# A nanobody against the ParE protein

The starting design is a nanobody of 115 residues that sits with all three binding loops against its target, the plasmid stabilization system protein ParE from Sphingobacteriaceae. All structures and binding outcomes described here come from computation, and none has been measured.

Target sequence: MSLSIFYTPTAKETLTAVYSFIEGKFGRHSADKFLLKAERTIAVVGKQPFLFRASAIDTQIRIALVTKQCSLFYLVRDSSVHLLFFWDNRQEPI

Starting design: QLQLVESGGGLVQAGGSMRLSCAASRNIQLDIYGWHRQAPGKQRELVAKIFNRLWSYADSVKGRFTISRDNTKNTVYLQMNSLKVEDTAVYYCAAVDLPGEKIYWGQGTQVTVSS

Predicted starting complex, target first:
């Protein structure tokens, strides 16, 4: 059984930002491949919300690897998963 | 490098209300913000936390306390209503930097609820 998946506004914004970064740097084909990997990762997260490692700070917050360079942070609740943000390690820290 | 400054604490009678503020020195969009409190002789406990439109509360404050944020002011608030003597504590603002796996703490603000 898969949990319901909800995007936070920040998750939508950061997904778009990572896509645009990849598209500008490596082209549309690479950006589309990233999006497919993100979609597959989100599906896995819905089916196995505890598969990926927990944050050291909050065990309900998990960190999925979308690619070697990009992680998805998400929160697991009783019946739902909330996507917090996508983080690409090639981007400068805020 | 994130600095948090709490304000708004003080003395209030039981049944009263008080609003705490926590000003952050940078954009707070990716951080999880929370309020913790520590009463004399007790361990620090989580009171409330917020990320975007996601929030949660300790059972002891549900229905009485409300956490909120104003991104344009980089400020997080804790509205405390129906205050009880048991709410007396130093209240600390905290921010969680998830990619850095680091917690930043403010200096705390005293809330004293008298009967």
């Amino acid at each position: 059984m898969s949990l319901s998946i909800f995007y936070t506004p920040t998750a939508k914004e950061t997904l778009t930002a990572v896509y645009s970064f990849i598209e500008g740097k490596f082209g549309r084909h690479s950006a589309d491949k990233f999006l497919l990997k993100a979609e597959r990762t989100i599906a896995v997260v819905g089916k196995q919300p505890f598969l990926f490692r927990a944050s050291a700070i909050d065990t309900q917050i998990r960190i999925a690897l979308v690619t070697k360079q990009c992680s998805l942070f998400y929160l697991v609740r009783d019946s739902s998963v909330h996507l917090l943000f996508f983080w690409d390690n090639r981007q400068e820290p805020i | 490098q994130l600095q948090l400054v709490e304000s708004g604490g003080g003395l209030v009678q039981a049944g009263g209300s008080m609003r705490l503020s926590c000003a952050a020195s940078r954009n707070i969009q990716l951080d999880i913000y929370g309020w913790h409190r520590q009463a004399p002789g007790k361990q620090r406990e989580l009171v409330a936390k917020i990320f975007n439109r996601l929030w949660s509360y300790a059972d002891s404050v549900k229905g009485r306390f409300t956490i909120s944020r104003d991104n344009t002011k980089n400020t997080v608030y804790l509205q405390m209503n129906s205050l009880k003597v048991e709410d007396t504590a130093v209240y600390y603002c905290a921010a969680v930097d998830l990619p850095g796996e680091k917690i930043y703490w403010g200096q705390g603000t005293q809330v004293t609820v008298s009967s």

Residues are numbered sequentially along each chain, without an antibody numbering scheme. The binder's CDR2 lies against target Thr8, Pro9 and Thr10, where a loop enters a helix, and its Lys49 forms a salt bridge with target Asp58. CDR3 covers a hydrophobic surface made of target Ile57 and the strand residues Ile61, Phe73, Phe85 and Trp87. From CDR1, Gln29 hydrogen-bonds to target Glu13, while Leu30 rests on target Phe85, Trp87 and Ile94.

## Where CDR2 and CDR3 meet the target

The first variant has serine in place of binder Leu54 and tryptophan in place of Glu101. The leucine lies against target Thr8 and His82, and the glutamate pairs with target Arg53. The variant ranks far worse than the start, which remains the working design. No reliable bound pose emerges. Lost packing, a lost salt bridge or the bulk of tryptophan could be responsible, but the two mutations cannot be judged separately.

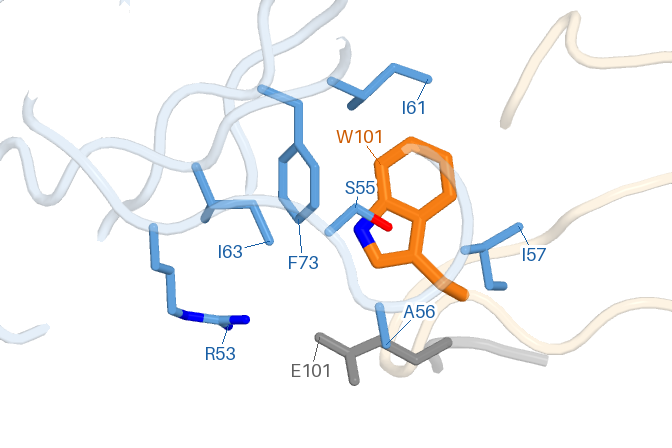
Tryptophan in place of Glu101, laid onto the earlier pose near target Arg53, Ile57 and Ile63, with the old side chain gray, the new one orange and target residues blue. These views use one predicted model apiece and draw its polar contacts as dashes; the text counts only contacts that most of the models share.

Next comes leucine in place of binder Asn52, which nestles against target Thr8 and Pro9 and hydrogen-bonds to Thr8 and Thr10, including the latter's backbone. This mutation is predicted to diminish binding greatly. The complex cannot be modelled with confidence, plausibly because a leucine side chain, although similar in size, can make none of those hydrogen bonds.

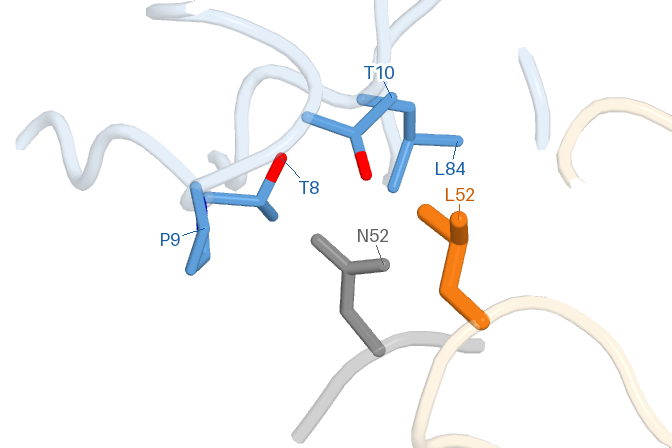
Leucine in place of Asn52, beside target Thr8, Pro9, Thr10 and Leu84.

In CDR3, valine takes the place of Asp97, a residue that only grazes target Ile57. The variant ranks far worse, and its placement is uncertain. So slight a contact does not explain the result; the aspartate may instead help the loop hold its shape.

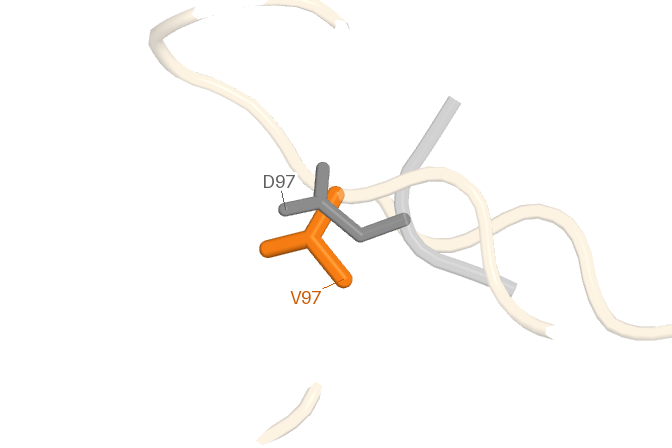
Valine in place of Asp97, with no target residue near enough to be drawn.

The neighbouring binder residue, Leu98, presses against target Ile61, Phe73 and Phe85. Aspartate in its place is predicted to diminish binding sharply. No dependable pose is found, and a likely reason is the cost of taking a carboxylate out of water and setting it among nonpolar side chains.

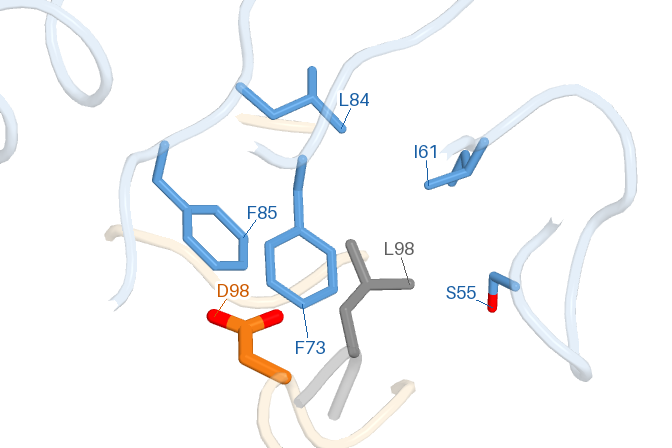
Aspartate in place of Leu98, laid onto the earlier pose among target Ile61, Phe73 and Phe85.

Another variant combines tryptophan in place of binder Phe51 with arginine in place of Asn52. The phenylalanine contacts target Thr10, Leu84 and Phe85, while the asparagine bonds to Thr8 and Thr10. The pair ranks worse and yields no trustworthy pose. Both new side chains are larger and may crowd the site, though neither is tested alone.

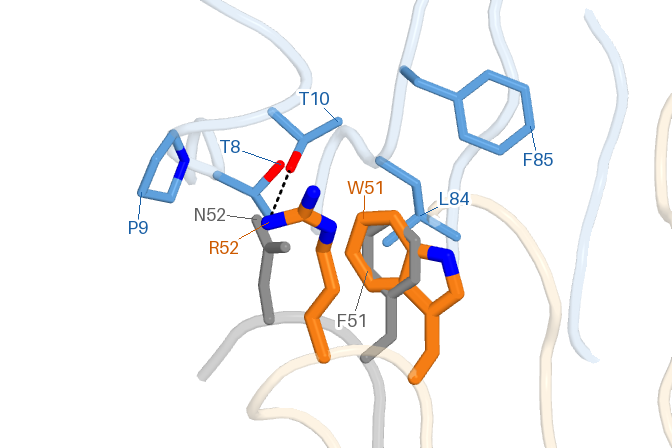
Tryptophan in place of Phe51 and arginine in place of Asn52, near target Thr8, Pro9, Thr10, Leu84 and Phe85.

Aspartate in place of binder Asn52 again alters the side chain that bonds to target Thr8 and Thr10. It is predicted to boost binding greatly, and this variant becomes the working design. Asp52 still lies against Thr8 and Pro9 and bonds to Thr10 and its backbone, although the bond to Thr8 is absent and binder Leu30 loses touch with target Ile94. The advantage probably comes from charge: the first turn of a helix exposes backbone NH groups, which suit a short, negatively charged acceptor.

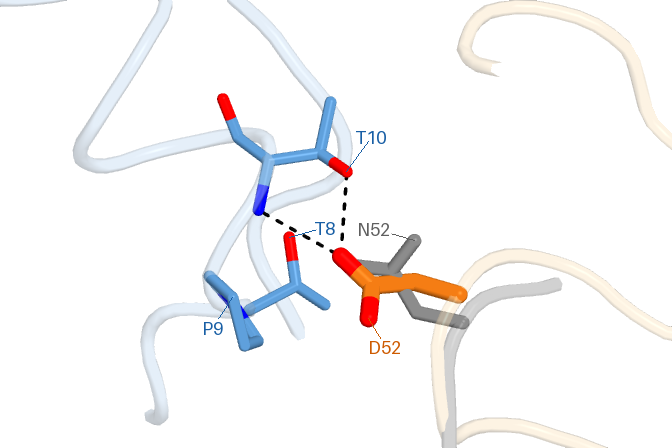
Aspartate in place of Asn52, beside target Thr8, Pro9 and Thr10.

## CDR3 and the hydrophobic surface

With Asp52 carried forward, isoleucine is tried in place of binder Glu101, which now only brushes target Arg53, Ala56, Ile57 and Ile63. The variant ranks far worse and has no well-defined pose. Those faint contacts explain little, but both variants that remove Glu101 fare badly, so its attraction to target Arg53 may matter even without a steady salt bridge.

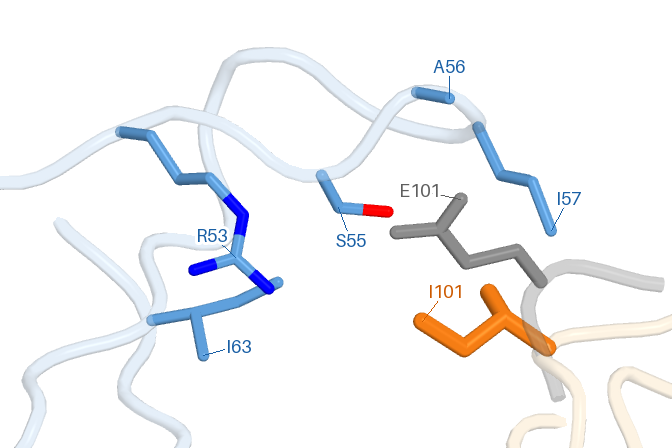
Isoleucine in place of Glu101, laid onto the earlier pose near target Arg53, Ala56, Ile57 and Ile63.

Isoleucine in place of binder Leu98 moves the branch point of the side chain facing target Ile61, Phe73 and Phe85. Binding is predicted to diminish greatly, and the binder cannot be placed reliably. Since the two residues are isomers, the result suggests that shape matters here as well as hydrophobicity.

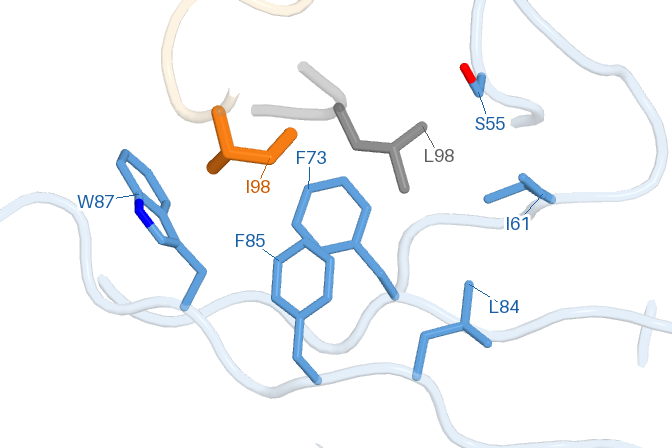
Isoleucine in place of Leu98, laid onto the earlier pose among target Ile61, Phe73, Phe85 and Trp87.

## Around the helix and along the strands

The next variant has glutamate in place of the binder's own Arg53, which leans on target Pro9, and alanine in place of Gly100, which has no lasting target contact. It ranks better, and both mutations join the working design. Neither new residue touches the target steadily, but binder Gln29 gains a hydrogen bond to target Thr10 and Asp52 regains its bond to Thr8. The charge reversal may suit the nearby start of the helix, or alanine may stiffen CDR3; the credit cannot be assigned to either.

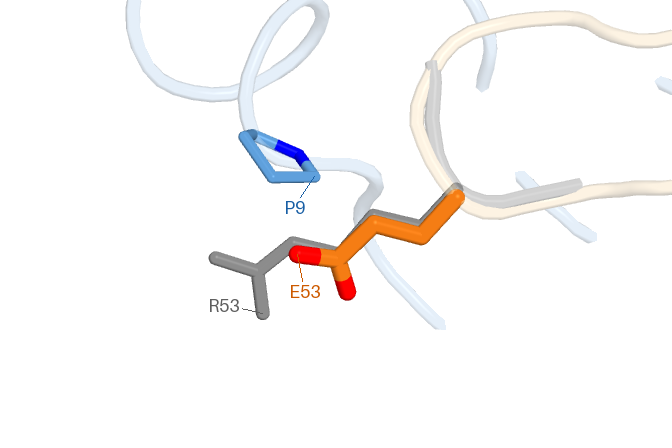
Glutamate in place of binder Arg53, near target Pro9.

Binder Trp55 hydrogen-bonds through its backbone to target Arg77. With threonine in its place, the variant ranks about the same, and the working design keeps tryptophan. The bond persists, and binder Phe51 picks up contact with target Thr8. An interaction made by the main chain presumably has little need of the large ring.

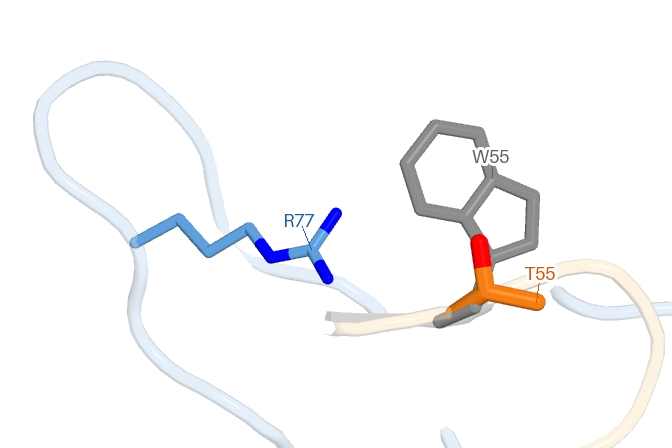
Threonine in place of Trp55, beside target Arg77.

Valine in place of binder Pro99 changes the residue lying against target Phe73, Phe85 and Trp87. Predicted binding is essentially unchanged, so proline stays. Valine meets the same aromatic rings, although binder Gln29 loses its bond to target Thr10. A compact nonpolar side chain appears to be enough.

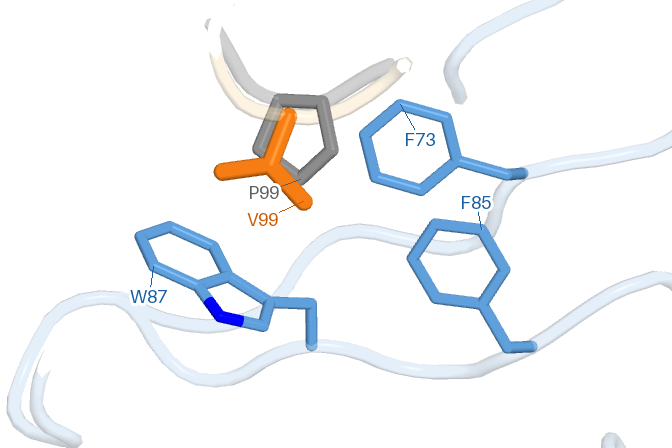
Valine in place of Pro99, against target Phe73, Phe85 and Trp87.

In CDR1, histidine is tried in place of Gln29, which rests on target Thr10 and hydrogen-bonds to both Thr10 and Glu13. The variant ranks about level with the working design and is not carried forward. Histidine retains the packing and the Glu13 bond, while binder Phe51 gains contact with target Thr8. The bond from this position to Thr10 seems dispensable.

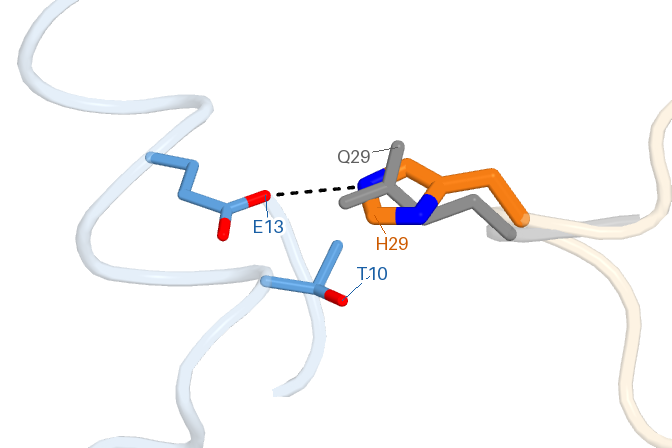
Histidine in place of Gln29, near target Thr10 and Glu13.

## The surface around target Phe85

Binder Phe51 spans Thr10 on the target's helix and Leu84 and Phe85 on a strand. Valine in its place is predicted to diminish binding severely. Of those partners, valine reaches only Leu84. Binder Asp52 also loses its contact with Pro9 and its bond to the Thr10 backbone, and binder Leu54 parts from Thr8. The aromatic ring probably both fills this space and positions the rest of CDR2.

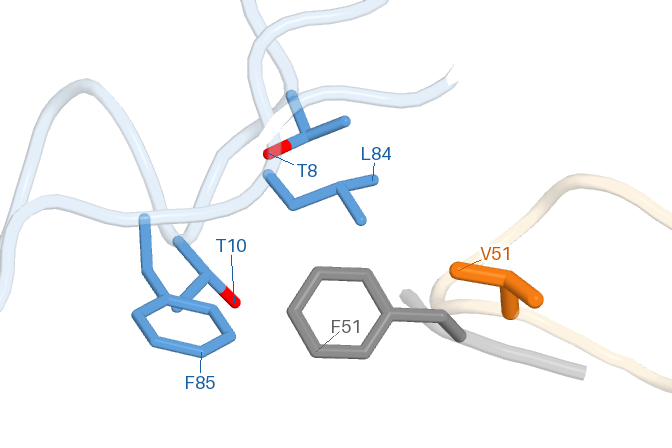
Valine in place of Phe51, among target Thr8, Thr10, Leu84 and Phe85.

Valine in place of binder Leu98 shortens the side chain that meets target Ile61, Phe73 and Phe85. This variant ranks worse. Valine keeps Ile61 and Phe73 and adds Ile57 but no longer reaches Phe85, while binder Lys49 gains a hydrogen bond to target Gln60. Together with the isoleucine result, this suggests that the site prefers leucine's reach and its branching farther from the backbone.

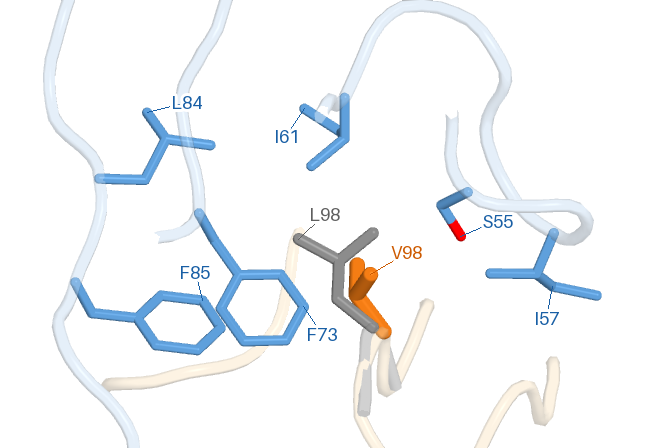
Valine in place of Leu98, among target Ile57, Ile61, Phe73 and Phe85.

Threonine in place of binder Trp55 and valine in place of Pro99 are then combined, at the positions that meet target Arg77 and the rings of Phe73, Phe85 and Trp87, respectively. The ranking hardly moves, and the working design is unchanged. The backbone bond and the packing against the rings both survive, consistent with the tolerance each position shows alone.

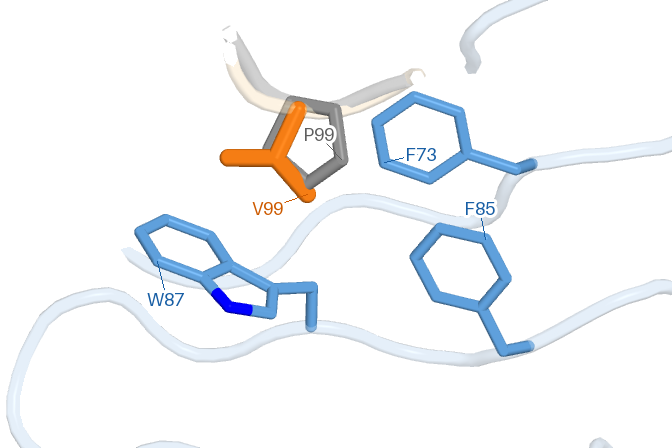
Valine in place of Pro99 in the double variant, against target Phe73, Phe85 and Trp87.

## The margins of CDR1 and CDR2

Binder Tyr33 makes no sustained contact with the target. Methionine in its place is predicted to boost binding and enters the working design. Methionine has no steady target partner either, so the contacts do not explain the gain. One possibility is that the flexible side chain packs better within the nanobody and supports its loops.

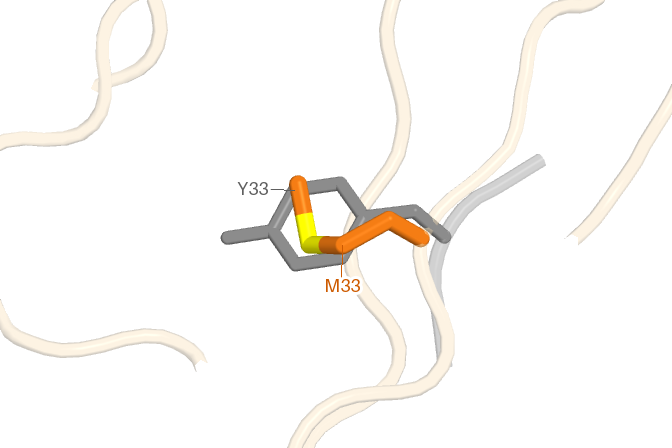
Methionine in place of Tyr33, with no target residue near enough to be drawn.

Aspartate in place of binder Glu53 shortens an acidic side chain that now lies against target Thr8. The variant ranks about the same, and glutamate is retained. Aspartate only skims Thr8 and Pro9, and binder Asp52 loses its bond to Thr8. Exact reach seems to matter little here when the charge is preserved.

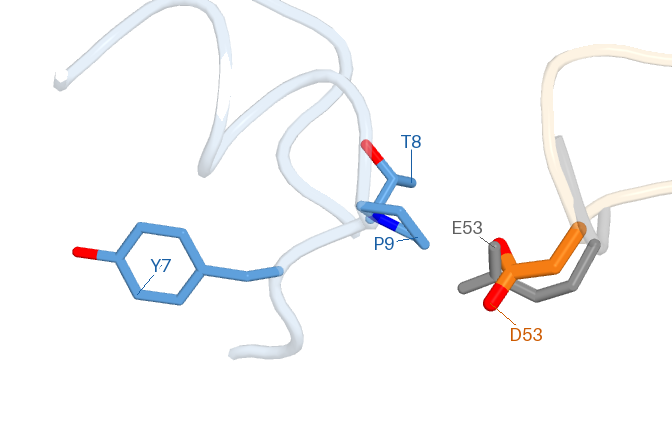
Aspartate in place of binder Glu53, near target Tyr7, Thr8 and Pro9.

## The interface as a whole

The best design of the series carries methionine in place of Tyr33, aspartate in place of Asn52, glutamate in place of Arg53 and alanine in place of Gly100. It ranks far better than the start, and its interface is predicted with confidence.

Final design: QLQLVESGGGLVQAGGSMRLSCAASRNIQLDIMGWHRQAPGKQRELVAKIFDELWSYADSVKGRFTISRDNTKNTVYLQMNSLKVEDTAVYYCAAVDLPAEKIYWGQGTQVTVSS

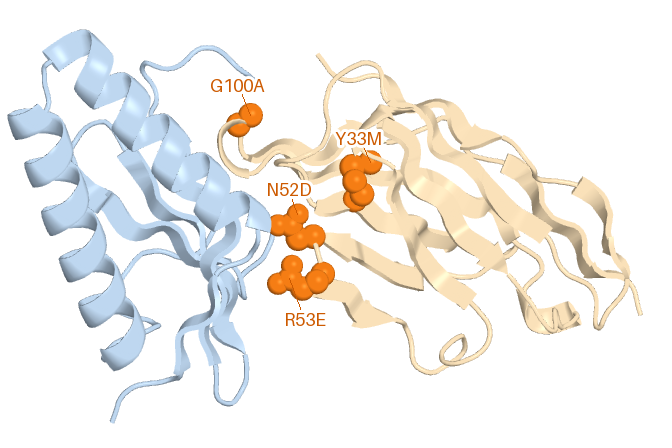
The whole final complex, with the target pale blue, the binder pale orange and the side chains that differ from the start as orange spheres.

Where the target's helix begins, the predictions favor a short, negatively charged acceptor at binder position 52, with Phe51 beside it bridging to target Leu84 and Phe85. On the hydrophobic surface they favor leucine specifically at binder position 98 and a compact nonpolar residue, proline or valine, at 99. Around this core, binder Val96 and Ile103 cover target Ile57, while binder Lys49 and Glu101 form salt bridges with target Asp58 and Arg53.

Elsewhere on the binder, the predictions favor Met33 and the combination of an acidic residue at 53 with Ala100. They allow glutamine or histidine at 29 and tryptophan or threonine at 55. They weigh against leucine at 52, shrinking Phe51 to valine, enlarging 51 and 52 together, putting an acidic or beta-branched residue at 98, and trading the carboxylate of Asp97 or Glu101 for a hydrophobic side chain.